Q: The target is an amino acid ABC transporter substrate-binding protein from Rubellimicrobium.

Target sequence: MAGQGALAGLLAGLLALPASCDLPRDPHRTRDQTLGETLVVLVVAPELTADEDRTLRRLAERLEAELVLGPGDLHSAIDALRHGEVQAIAGAIPKDTPYLDEVAATNSIGREEFVILLRPGENAMLLAANRAVGDAEEERRQ

Starting minibinder: SNKIFEIPEYLIKEMEKLAGKEEELEKNLDDSELAEELRERIAYARVVIPHKLAQEINYFEQQ

Predicted starting complex, target first:
């Protein structure tokens, strides 16, 4: 006399499995659209620190993108970033910048604890940038 | 317009950090490695803070 497995339990498990689909967290797909293209950064100080420059170079490497730096004014740069016209803003931006309600920011960079600003709500790009912060910090210590 | 420009709080904080670095330098002149690091950071802040202040003034005047 063989015991029977109940088949009724399999249907509930299958309904829970659509987690294999992509989660639509990034409304603009910024990382995907930057891959293999250009990483355009507006620089809102006269020059970048070495730590900031290193971080941006590591981000461009991770994205296989050409790094393009241009001068910018902070307020117009924030508007451009929010609209996706550029991918990042850098240039001695303190981690407690008042603009974090409008844009996203990386982890702290270097002893000055500067940040790089990114388009809000773009989690994949923020993750890539934060990994670049870590890469750049490791490079600095070598 | 009767509005008056006020220095944004984040720039006041950056000015306070600069003053703090200047004080730390005075206390550590005999540590040549630390003093040179502080001189570089002070020099950078002395260029950046006026640059950002000018951007904020220009933005205020355009409002």
């Amino acid at each position: 006399m063989a015991g029977q497995g109940a088949l009724a339990g399999l249907l509930a498990g299958l309904l829970a499995l659509p987690a294999s689909c992509d989660l639509p967290r990034d409304p603009h797909r910024t990382r995907d659209q930057t891959l293999g293209e250009t990483l355009v950064v507006l620089v809102v100080a006269p020059e970048l620190t070495a730590d900031e420059d290193r971080t941006l170079r590591r981000l461009a490497e991770r994205l296989e993108a050409e790094l393009v730096l241009g001068p910018g004014d902070l307020h117009s740069a924030i508007d451009a970033l929010r609209h996706g016209e550029v991918q990042a803003i850098a240039g001695a931006i303190p981690k407690d910048t008042p603009y974090l309600d409008e844009v996203a920011a990386t982890n702290s960079i270097g002893r000055e604890e500067f940040v790089i600003l990114l388009r809000p709500g773009e989690n994949a790009m923020l993750l890539a940038a934060n990994r670049a912060v870590g890469d750049a910090e490791e490079e600095r210590r070598q | 317009s009767n509005k008056i420009f006020e220095i944004p709080e984040y720039l006041i904080k950056e000015m306070e950090k600069l003053a703090g670095k200047e004080e730390e330098l005075e206390k550590n002149l005999d540590d040549s490695e630390l003093a040179e690091e502080l001189r570089e950071r002070i020099a950078y802040a002395r260029v950046v803070i006026p640059h950002k202040l000018a951007q904020e003034i220009n933005y205020f005047e355009q409002q």

A: All structures and binding outcomes here are computer predictions, not measurements.

Q: The first round is Y59A, in the binder's second helix. What happens?

A: Tyr59 rests against His75 of the target. With alanine there, the design ranks far worse, and no reliable bound arrangement emerges. A methyl group probably cannot replace the broad surface that an aromatic ring offers a histidine.

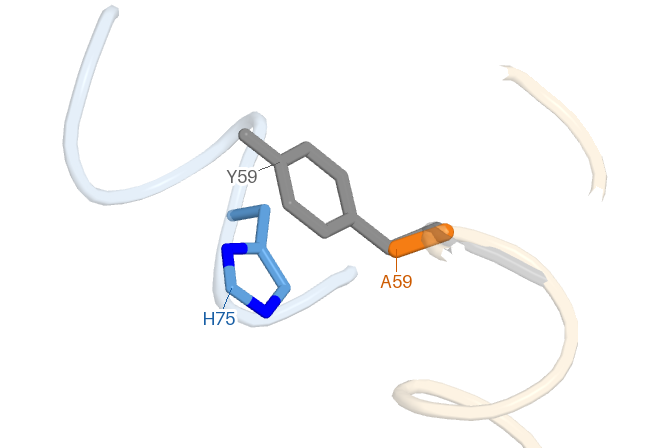
Close-up of Y59A beside target His75, with the old side chain in gray, the new one in orange and target residues in blue. In every panel, a dashed line is a polar contact in that particular model; only those that persist from model to model count as bonds in the text.

Q: What does Y10W do in the first helix?

A: The binder's Tyr10 lies against Pro98 in a target loop. Predicted binding is greatly reduced, and the variant cannot be placed on the target with confidence. Tryptophan is also aromatic, but its larger double ring may not fit here.

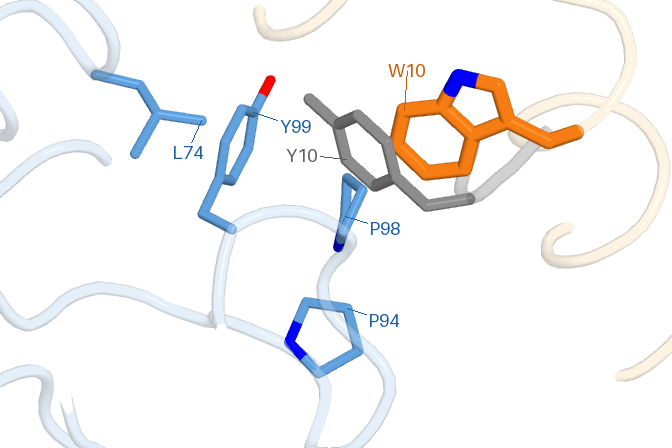
Close-up of Y10W with target Leu74, Pro94, Pro98 and Tyr99.

Q: And R41M, in the second helix?

A: The binder's Arg41 leans on the target's Glu112 and forms a salt bridge with it. The mutation is predicted to impair binding severely, leaving no dependable model of the complex. Methionine is long but uncharged, so the starting design may rely on that charge pair.

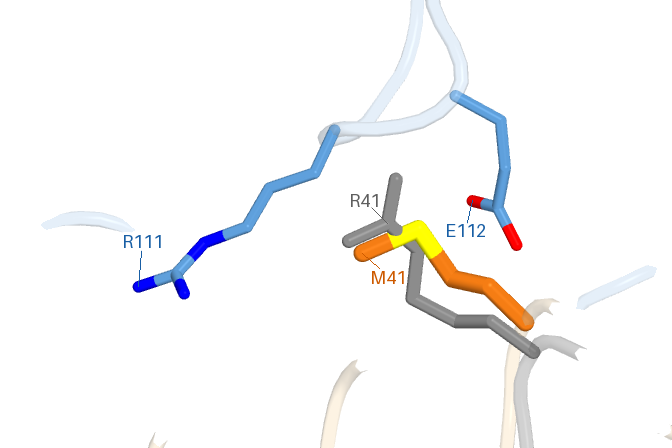
Close-up of R41M with target Arg111 and Glu112.

Q: How does K21L fare?

A: Lys21, in the binder's first helix, also makes a salt bridge to target Glu112. This variant ranks worse. Leucine makes no consistent contact with the target, presumably because it has neither the reach nor the charge to engage the glutamate.

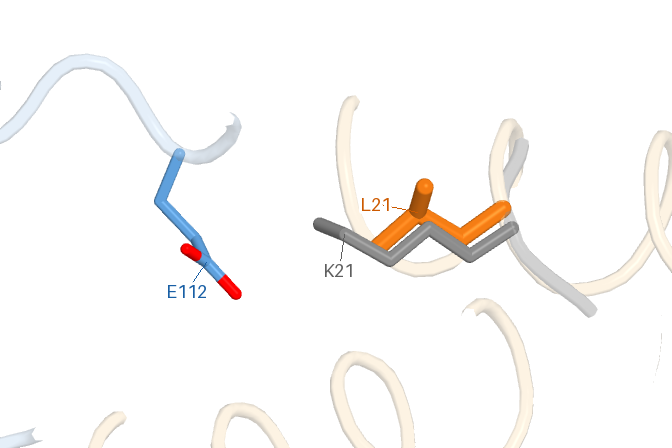
Close-up of K21L with target Glu112.

Q: What about K52M, in the second helix?

A: The binder's Lys52 hydrogen-bonds to the backbone of target Gly91 and Ala92, and touches Ala92. Predicted binding is improved, so K52M becomes the current lead. Methionine gives up those bonds and settles against the target's Val44 and Ala45. These small nonpolar neighbors may suit it better than they suit a charged lysine, which is costly to shield from water.

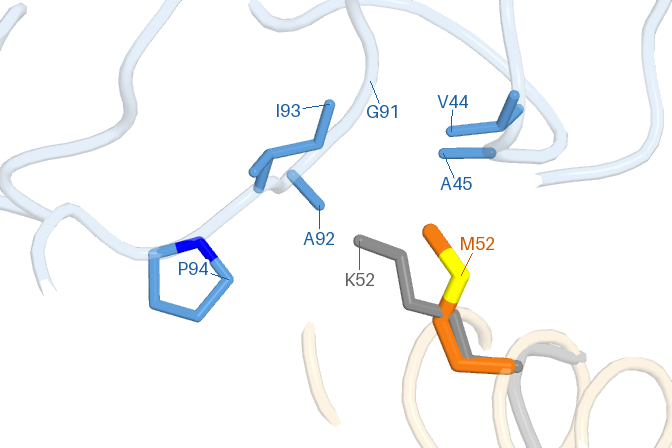
Close-up of K52M with target Val44, Ala45, Gly91, Ala92, Ile93 and Pro94.

Q: What comes of adding E14Q to that lead?

A: Glu14, in the binder's first helix, contacts target Pro94 and sits near the like-charged Asp96. Predicted binding is essentially unchanged, and the mutation is not kept. Glutamine removes the charge but only grazes Pro94, so any relief from repulsion may be offset by looser contact.

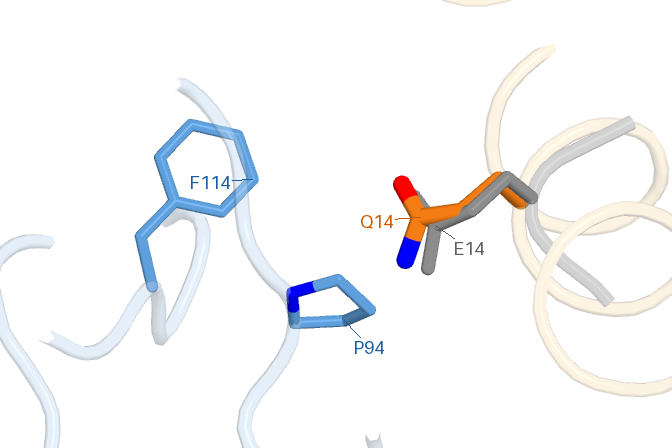
Close-up of E14Q with target Pro94 and Phe114.

Q: What happens with Q55L, in the second helix?

A: In the current lead, Gln55 hydrogen-bonds to the backbone of target Val44 and Leu74 and lies against Asp73. The variant ranks far worse. The binder is modelled in a different position, with Leu55 meeting the target's Leu127. Leucine's side chain cannot form hydrogen bonds, which may explain why the original arrangement is lost.

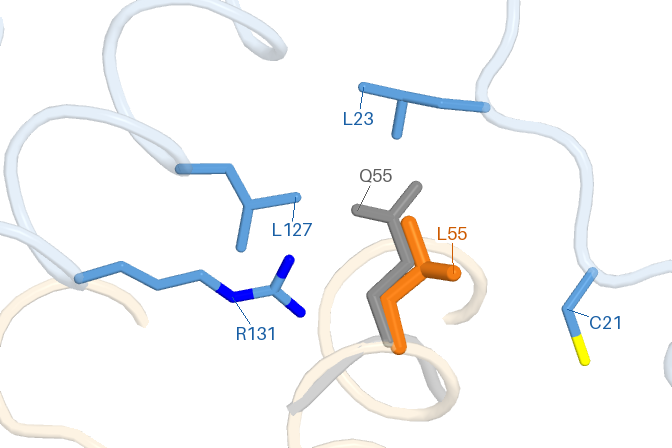
Close-up of Q55L with target Cys21, Leu23, Leu127 and Arg131.

Q: And Y44E, on the same helix?

A: The binder's Tyr44 hydrogen-bonds to the backbone of target Glu47 and nestles against Thr49, Ala92 and Phe114. Predicted binding drops sharply, with no trustworthy placement of the binder. Glutamate removes the ring and brings a negative charge near the target's Glu47, and either change could be responsible.

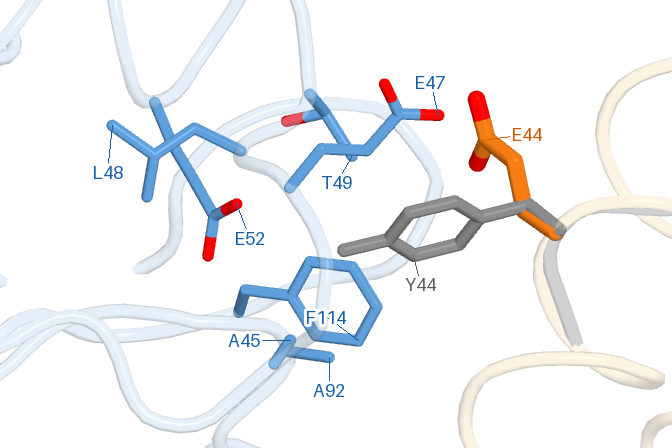
Close-up of Y44E with target Ala45, Glu47, Leu48, Thr49, Glu52, Ala92 and Phe114.

Q: How does Q55N compare with the current lead?

A: It shortens the binder glutamine that bonds to the backbone of target Val44 and Leu74. It ranks far below the lead, and how it would sit on the target is uncertain. Asparagine keeps the amide but is one carbon shorter, so reach probably matters along with hydrogen bonding.

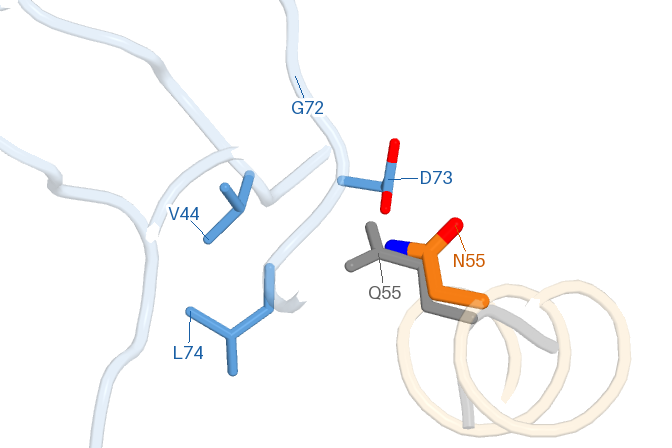
Close-up of Q55N with target Val44, Gly72, Asp73 and Leu74.

Q: What does Y59N do?

A: The binder's Tyr59 still lies against target His75 in the lead. Replacing it is predicted to impair binding greatly, and no convincing complex results. Neither alanine nor a small polar amide substitutes for tyrosine, which suggests that the size or flat face of the ring matters.

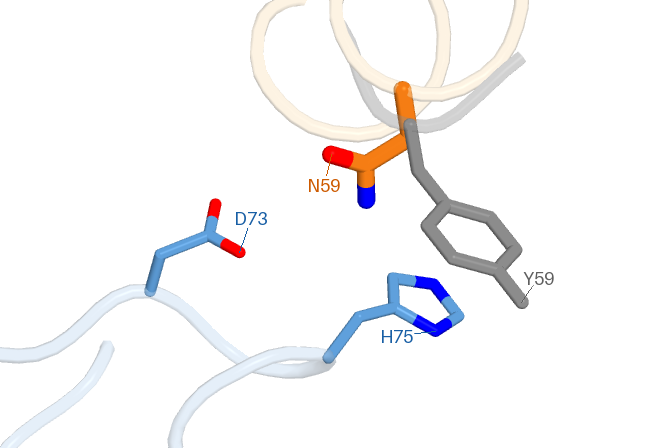
Close-up of Y59N with target Asp73 and His75.

Q: What about V48T, in the second helix?

A: The binder's Val48 touches target Ala92. The mutation is predicted to improve binding, and the current lead now carries both K52M and V48T. Threonine, similar in shape but bearing a hydroxyl, keeps the Ala92 contact. Elsewhere, binder Tyr44 gains side-chain contact with target Glu47, while binder Met52 loses touch with target Val44. A subtle resettling may help, but the contacts do not clearly explain the gain.

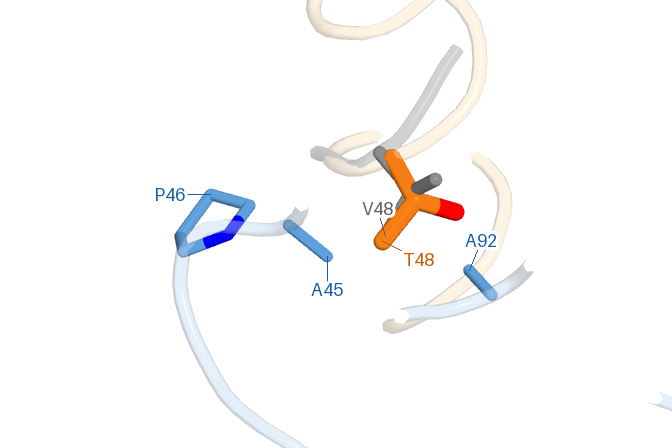
Close-up of V48T with target Ala45, Pro46 and Ala92.

Q: What happens when R41M is made in this lead?

A: Here the binder's Arg41 touches and pairs with target Glu112, but also sits near the positively charged target Arg111. The variant ranks about the same and is not carried forward. Methionine lies against both residues. The binder's Glu24 gains a salt bridge to Arg111, while its Lys21 loses the bridge to Glu112 and its Glu37 no longer rests against Arg111.

The new pairing and reduced repulsion may balance the losses, or this lead may depend less on Arg41 than the starting design does. Either way, the same mutation can have very different predicted effects in different backgrounds.

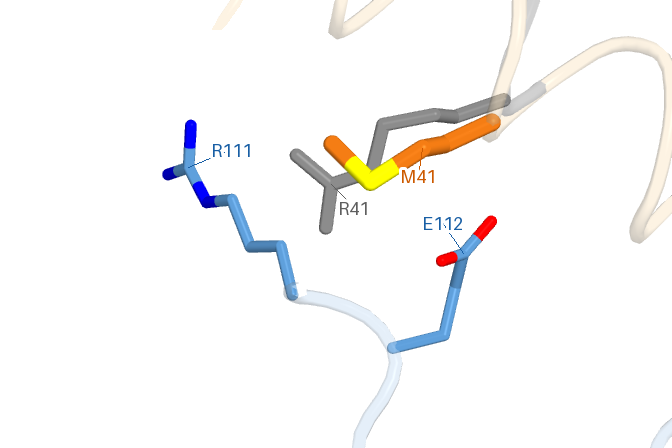
Close-up of R41M with target Arg111 and Glu112.

Q: And E56K, in the second helix?

A: The binder's Glu56 hydrogen-bonds to target His75 and Tyr99, and also rests against His75. Predicted binding is much reduced, with no well-defined bound position. Glutamate can accept hydrogen bonds from both side chains, whereas lysine reverses the charge and can only donate them, so it probably cannot preserve that network.

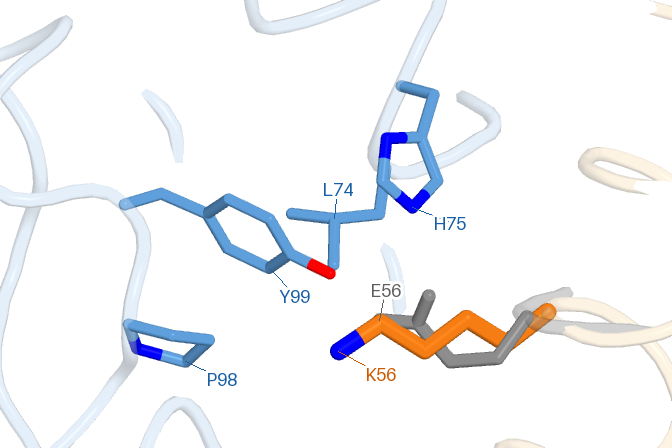
Close-up of E56K with target Leu74, His75, Pro98 and Tyr99.

Q: How does Q55F fare?

A: It puts an aromatic ring in place of the binder amide that links the backbone of target Val44 and Leu74. The design ranks much worse, and its placement is unreliable. Like leucine, phenylalanine offers those backbone groups no hydrogen bonds, and its bulk may crowd the loops.

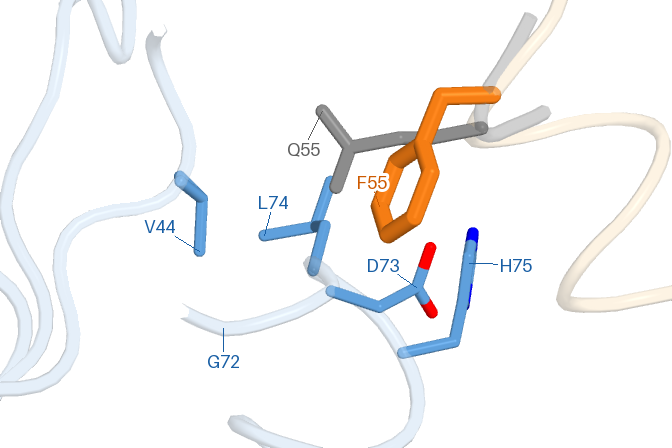
Close-up of Q55F with target Val44, Gly72, Asp73, Leu74 and His75.

Q: What about E56Y?

A: This replaces the binder glutamate bonded to target His75 and Tyr99. Predicted binding falls steeply, and no credible complex is found. Tyrosine has a hydroxyl, but at the end of a bulky, uncharged ring. Taken with the lysine result, this suggests the site favors a compact, negatively charged acceptor.

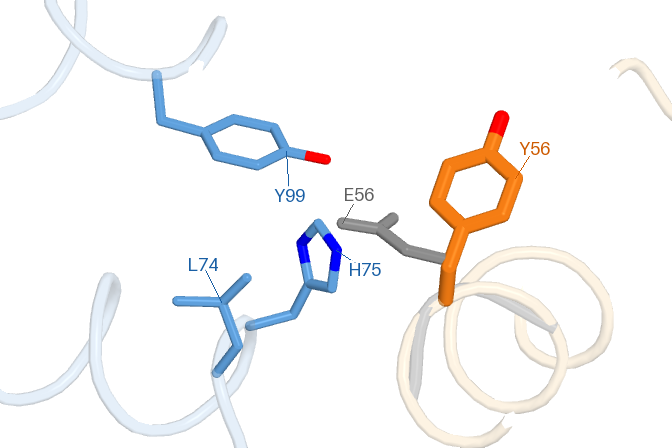
Close-up of E56Y with target Leu74, His75 and Tyr99.

Q: And Q55R?

A: The binder's Gln55 lies beside target Asp73 while bonding to the backbone of Val44 and Leu74. Arginine is predicted to impair binding badly, leaving the binder's position unresolved. It could in principle pair with the aspartate, but it is longer than glutamine and cannot accept hydrogen bonds. All four replacements point to a need for glutamine's particular length and bonding pattern.

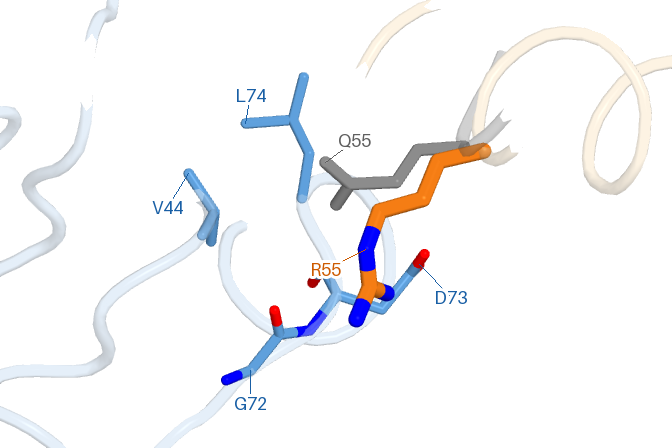
Close-up of Q55R with target Val44, Gly72, Asp73 and Leu74.

Q: Which design ranks best overall?

A: The one carrying K52M and V48T. It ranks far better than the starting design, and its interface is predicted with confidence.

Final sequence: SNKIFEIPEYLIKEMEKLAGKEEELEKNLDDSELAEELRERIAYARVTIPHMLAQEINYFEQQ

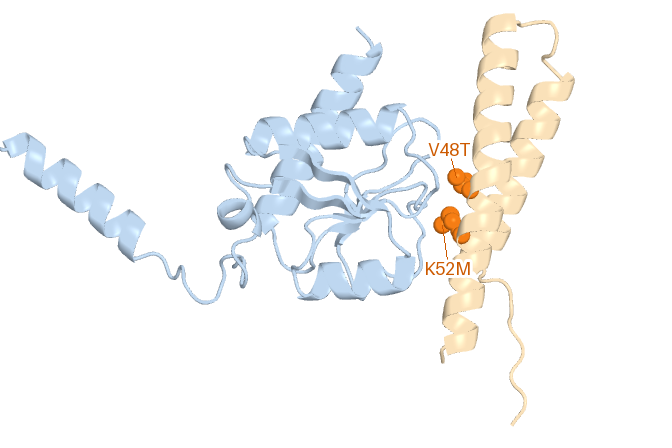
The whole final complex, with the target in pale blue, the binder in pale orange and the side chains that differ from the start as orange spheres.

Q: What does this target want from a binder?

A: The predictions favor a second helix with precisely matched side chains facing a site made mostly of loops. The binder's Tyr44 supplies a ring and a backbone hydrogen bond near target Glu47, Ala92 and Phe114, and its Gln55 links the backbone of target Val44 and Leu74. Binder Glu56 bonds to target His75 and Tyr99, while binder Tyr59 lies against His75. His51 of the binder also contacts the target's Val44 to Pro46 loop, though it is untested.

On the binder's first helix, they favor tyrosine over tryptophan at position 10, against target Pro94, Pro98 and Tyr99, and lysine over leucine at 21, toward target Glu112. Binder position 14 tolerates glutamine, while 41 accepts methionine in the final design but not in the starting one. The gains come from threonine at binder position 48 and methionine at 52. Met52 has no steady target contact in the final model, so its benefit may lie partly in removing the lysine.

The changes predicted to be most worth avoiding in the binder are shrinking Tyr59, enlarging Tyr10, making position 44 acidic, putting a basic or aromatic residue at 56, and altering the length or amide chemistry of Gln55.